Interviewer: What is the target?

Designer: A serine protease from Roseobacteraceae, or possibly one domain of it. The binder is an antibody Fv with a heavy chain, HC, and a light chain, LC. Every structure and binding effect here is a prediction, and none of these antibodies has been made or tested.

Interviewer: Here is the target: MLNGLRAEAGLAPLSASSALEKAARRHARDMARRGFFAHSGSDGSDVMDRARRAGYRPCQIAENIAKGQRSVEEVVADWMTSPGHRRNMLNDGVRDYGMVRGDGNVWVLVLGRDGC

And the starting design: VH: EVQLQQSGAELVKPGASVKLSCTASGFDFTESLIHWVKQRPEQGLEWIGRIDPRNLKTRYDPKFQGKATITADTSSNSAYLQVSSLTSEDTAVYYCARQYILLPVFMYWGQGTSVTVSS VL: DIQMTQTTSSLSASLGDRVTISCRASQDVGENLNWYQQKPDGTVKLLIYYSDMLRSGVPSRFSGSGSGTDYSLTISNLEQEDVATYFCQQMYKYPLTFGGGTKLEIK

With each chain numbered sequentially, where is the site?

Designer: On a largely helical surface spanning target residues M1 to L11 and E73 to L90. In HC CDR3, R98 forms a salt bridge with target E8, while Y100, L102, L103 and M107 lie against the first stretch. LC E31 pairs with target R86, and LC Y50 and M53 cover target M80, R86 and L90.

Interviewer: What happens with Y to H at position 100 and L to Y at position 103, both in HC?

Designer: The variant is predicted to be strongly deleterious. HC Y100 rests against target G4, L5 and E8, and HC L103 against L5 and E8. Afterwards the antibody cannot be placed reliably. Shrinking one side chain while enlarging the other may spoil the fit.

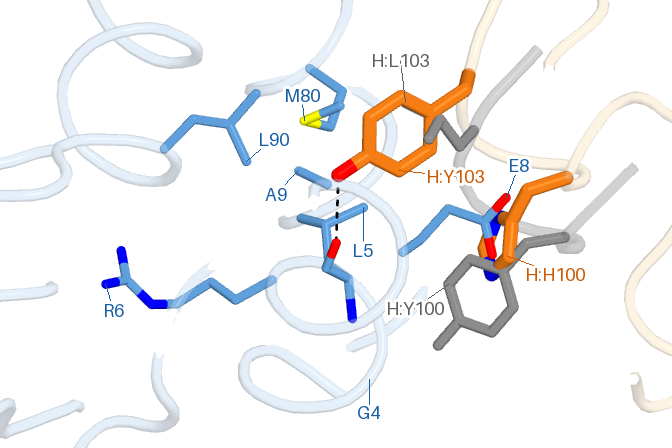
HC Y to H at position 100 and L to Y at position 103 near target G4, L5 and E8, with old side chains gray, new ones orange and target residues blue. Here and below, any dashes link polar atoms that lie close in one sampled model; the discussion ignores those that don't recur across predictions.

Interviewer: And R to N at HC position 98?

Designer: That is also predicted to be strongly deleterious. The salt bridge to target E8 gives way to an uncertain binding arrangement. Asparagine is short and uncharged, so it probably cannot replace that pairing.

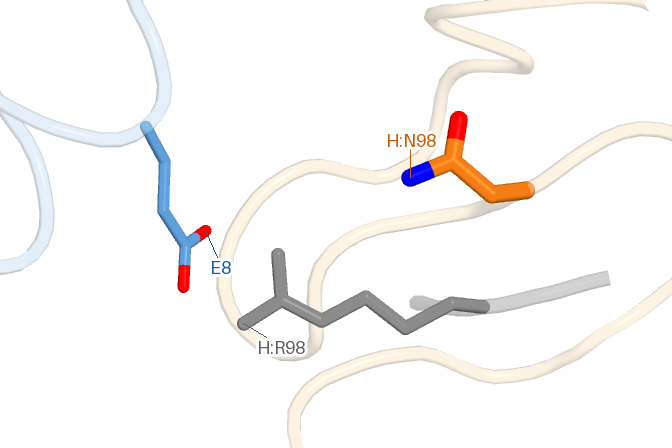
HC R to N at position 98, with target E8.

Interviewer: How about L to K at HC position 102?

Designer: A large deleterious effect is predicted. The leucine touches target M1 and E73. Lysine might seem to suit the glutamate, but no dependable complex emerges, perhaps because its charge fits poorly among the surrounding nonpolar residues.

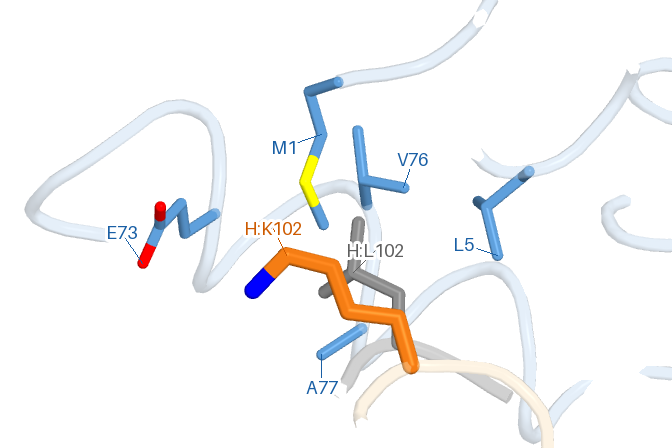
HC L to K at position 102, with target M1, L5, E73, V76 and A77.

Interviewer: Take I to D at HC position 101, with S to T at position 56 in LC CDR2.

Designer: Together they are predicted to be highly deleterious. HC I101 only grazes target E73, and LC S56 target G10, yet the variant's placement is unreliable. Aspartate could repel E73, though the two changes cannot be judged apart.

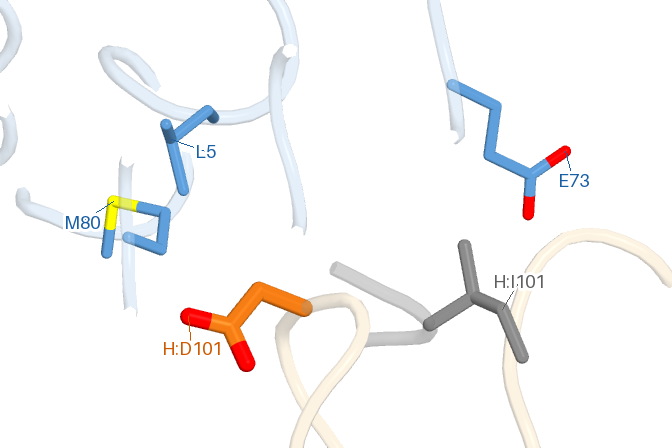
HC I to D at position 101, laid onto the earlier design's pose, with target L5, E73 and M80.

Interviewer: What of L to I at position 103 and M to L at position 107 in HC?

Designer: Though conservative, this pair is predicted to be strongly deleterious. HC L103 meets target L5 and E8, and HC M107 meets E8, while the replacements have no trustworthy position. Both alter side-chain branching, so shape may matter as well as hydrophobicity.

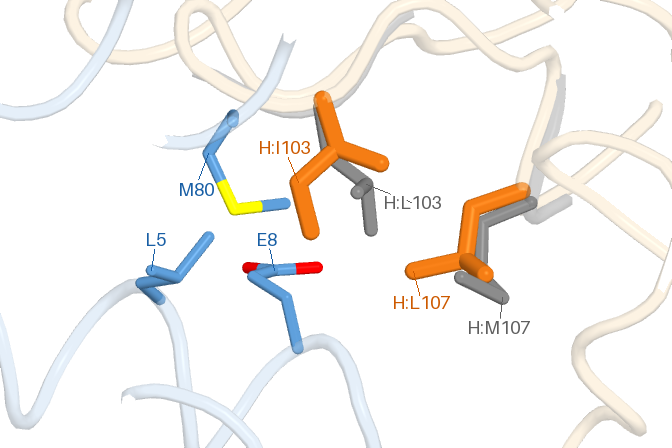
HC L to I at position 103 and M to L at position 107, with target L5, E8 and M80.

Interviewer: Suppose HC takes Y to K at position 100 and Y to F at position 108.

Designer: The predicted effect is severely deleterious. HC Y108 only brushes target E8, whereas HC Y100 covers G4, L5 and E8. The variant's docking is unresolved, plausibly because lysine lacks the ring's flat surface, although either change could contribute.

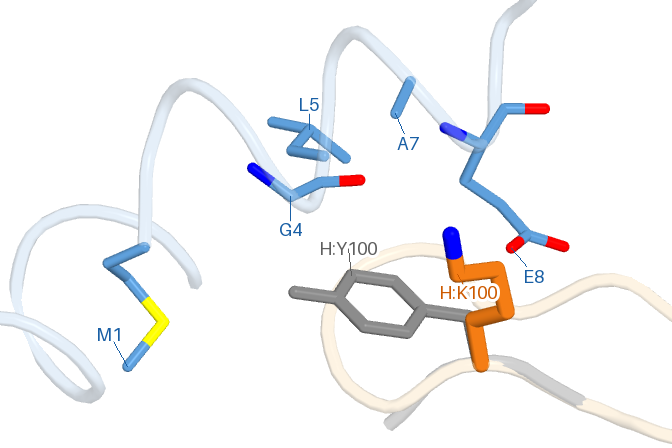
HC Y to K at position 100, laid onto the earlier design's pose, with target G4, L5 and E8.

Interviewer: And Y to N at HC position 100 alone?

Designer: It is predicted to be strongly deleterious, and the complex again becomes uncertain. This isolates the position, suggesting that a small polar group cannot replace the tyrosine's broad contact with the target helix.

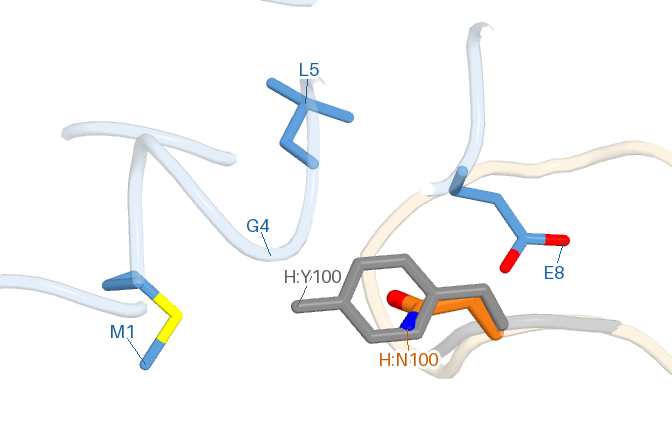
HC Y to N at position 100, laid onto the earlier design's pose, with target G4, L5 and E8.

Interviewer: What about E to L at position 31 in HC CDR1, with M to R at position 53 in LC CDR2?

Designer: This variant is predicted to be beneficial and becomes the working design. LC R53 keeps methionine's contact with target L90 and adds a hydrogen bond to its backbone, as arginine's long stem and polar tip allow. HC L102 gains contact with target L5, while LC Y50 loses a hydrogen bond to the target M80 backbone. Neither residue at HC position 31 steadily touches the target, so the arginine is the likelier cause, though it is not isolated.

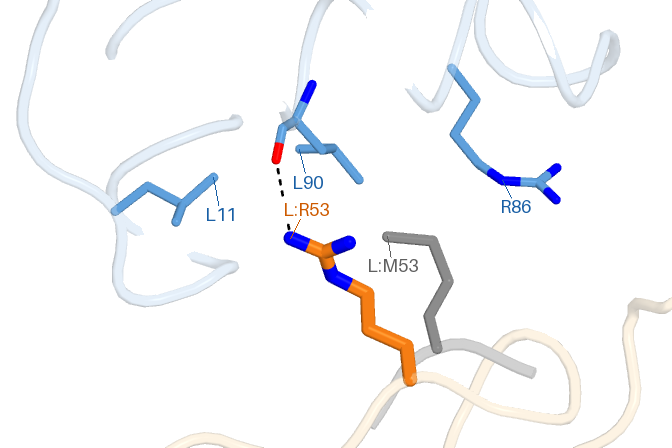
LC M to R at position 53, with target L11, R86 and L90.

Interviewer: From there, what does R to Y at HC position 98 do?

Designer: It is predicted to be strongly deleterious. Tyrosine cannot form the salt bridge with target E8, and the placement becomes doubtful. Taken with asparagine, this suggests the position needs positive charge as well as reach.

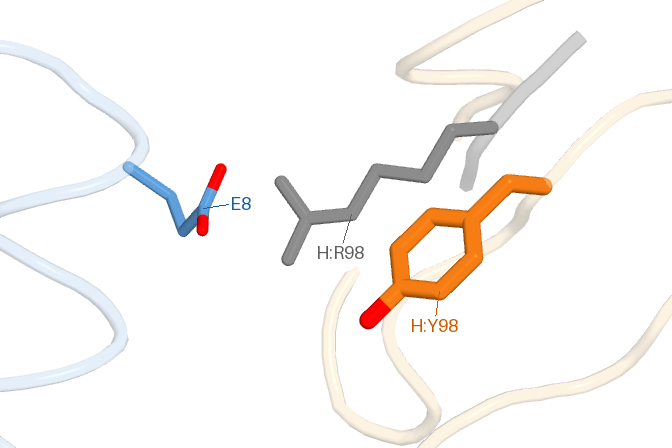
HC R to Y at position 98, with target E8.

Interviewer: How does L to V at HC position 102 fare alongside Y to R at LC framework position 49?

Designer: The combination is predicted to be highly deleterious. HC L102 now nestles against target M1, L5 and A77, and LC Y49 skims target A9. No clear arrangement survives. Valine may be too short, or the added charge may be disruptive.

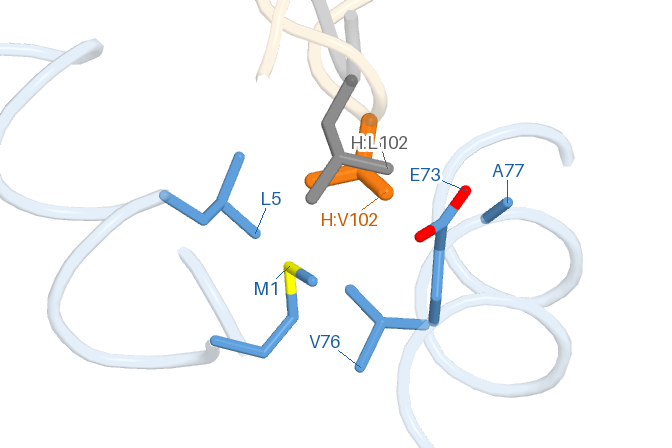
HC L to V at position 102, with target M1, L5, V76 and A77.

Interviewer: And Y to T at HC position 100 with Y to D at LC position 50?

Designer: Expect a large deleterious effect. The HC ring lies on target G4, L5 and E8, and the LC ring on M80 and R86. Without them the fit is indeterminate. Aspartate might attract R86, but both replacements probably sacrifice too much contact surface.

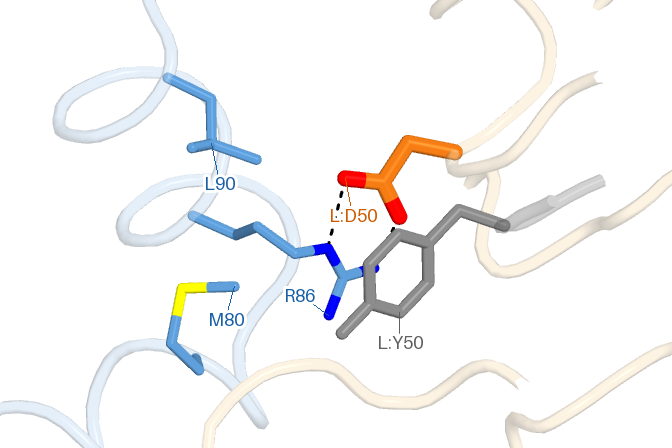
LC Y to D at position 50, with target M80, R86 and L90.

Interviewer: What comes of P to R at position 104 in HC CDR3?

Designer: It is predicted to be beneficial, and it joins the working design. Proline has no steady target contact, while arginine lightly touches target T81. Elsewhere, the LC G30 backbone gains a hydrogen bond to target R86. With so little direct contact, the gain may come from freeing the loop of proline's constraint.

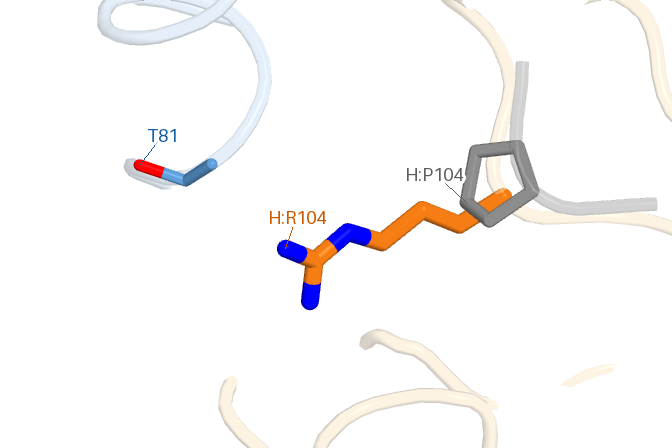
HC P to R at position 104, with target T81.

Interviewer: Consider Y to K at position 100 with L to I at position 102 in HC.

Designer: These are predicted to be strongly deleterious. HC K100 keeps the tyrosine's contact with target E8 but loses L5. HC I102 retains L5 and gains contact and a backbone hydrogen bond with E8, but leaves M1, V76 and A77. The salt bridges from HC R98 to E8 and from HC R54 to target E73 also vanish. Those losses apparently outweigh the new bond.

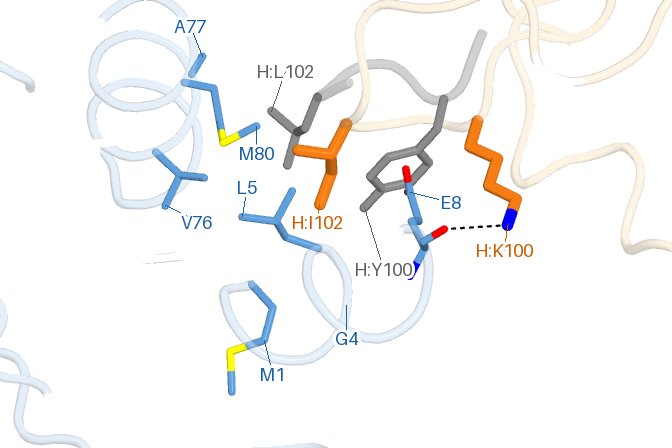
HC Y to K at position 100 and L to I at position 102, with target M1, L5, E8, V76 and A77.

Interviewer: What about P to V at position 53 in HC CDR2, with I to F at HC position 101?

Designer: The pair is predicted to be beneficial, and both carry forward. Where isoleucine just reaches target E73, HC F101 leans on target M1, a natural partner for an aromatic ring. That may offset losing the LC G30 hydrogen bond to target R86. HC position 53 makes no steady contact either way, but an indirect contribution remains possible.

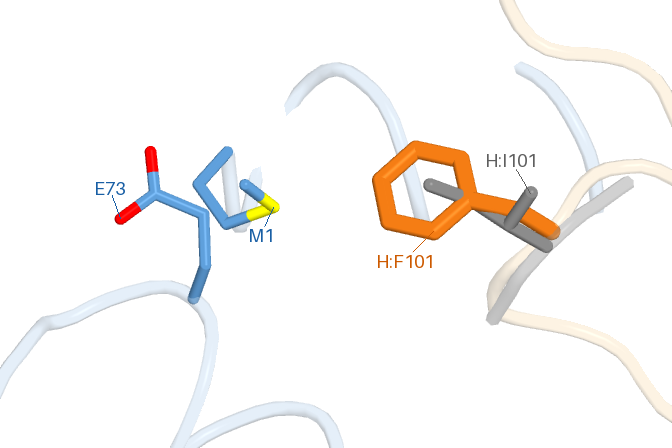
HC I to F at position 101, with target M1 and E73.

Interviewer: And K to D at position 57 in HC CDR2, with G to Y at position 30 in LC CDR1?

Designer: They are predicted to be neutral, so the working design stands. HC position 57 still has no steady contact, and LC Y30, like glycine, only grazes target P83 and R86. HC L102 picks up target V76 without evident benefit.

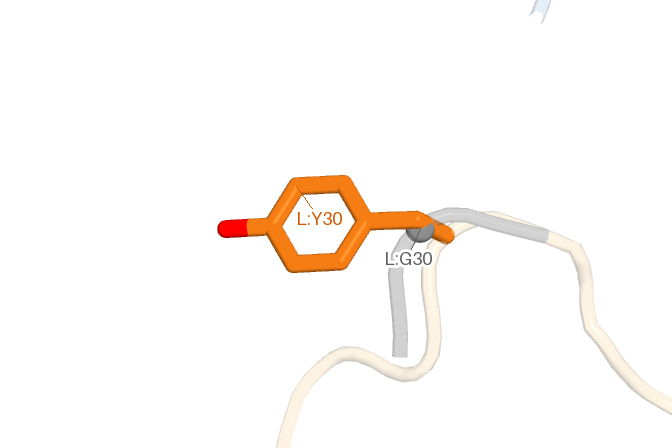
LC G to Y at position 30, with no target residue close enough to be drawn.

Interviewer: Which design comes out best overall?

Designer: The one with HC L31, V53, F101 and R104 and LC R53. Its changes together are predicted to be strongly beneficial relative to the start, although confidence in its interface is moderate. Its sequence is: VH: EVQLQQSGAELVKPGASVKLSCTASGFDFTLSLIHWVKQRPEQGLEWIGRIDVRNLKTRYDPKFQGKATITADTSSNSAYLQVSSLTSEDTAVYYCARQYFLLRVFMYWGQGTSVTVSS VL: DIQMTQTTSSLSASLGDRVTISCRASQDVGENLNWYQQKPDGTVKLLIYYSDRLRSGVPSRFSGSGSGTDYSLTISNLEQEDVATYFCQQMYKYPLTFGGGTKLEIK

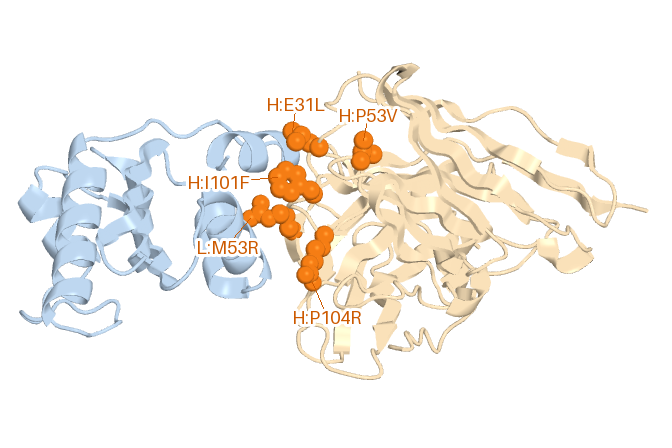
The whole final complex, with the target pale blue, the binder pale orange and side chains that differ from the start as orange spheres.

Interviewer: So what does this target want from a binder?

Designer: The predictions favor an interface centered on HC CDR3: arginine at 98 to pair with target E8, tyrosine at 100 over L5 and E8, and leucine at 102 against M1, L5 and A77. Arginine is preferred to proline at 104. With evidence only from paired changes, they also favor HC F101 on target M1, HC L103 against L5, E8 and A9, LC Y50 over M80 and R86, and LC R53 bonding to the L90 backbone.

They argue against removing the charge at HC position 98, shrinking the ring at 100, or putting lysine at 102. Even conservative swaps of the HC leucines at 102 and 103 call for caution, since each appears only in variants predicted to be strongly deleterious.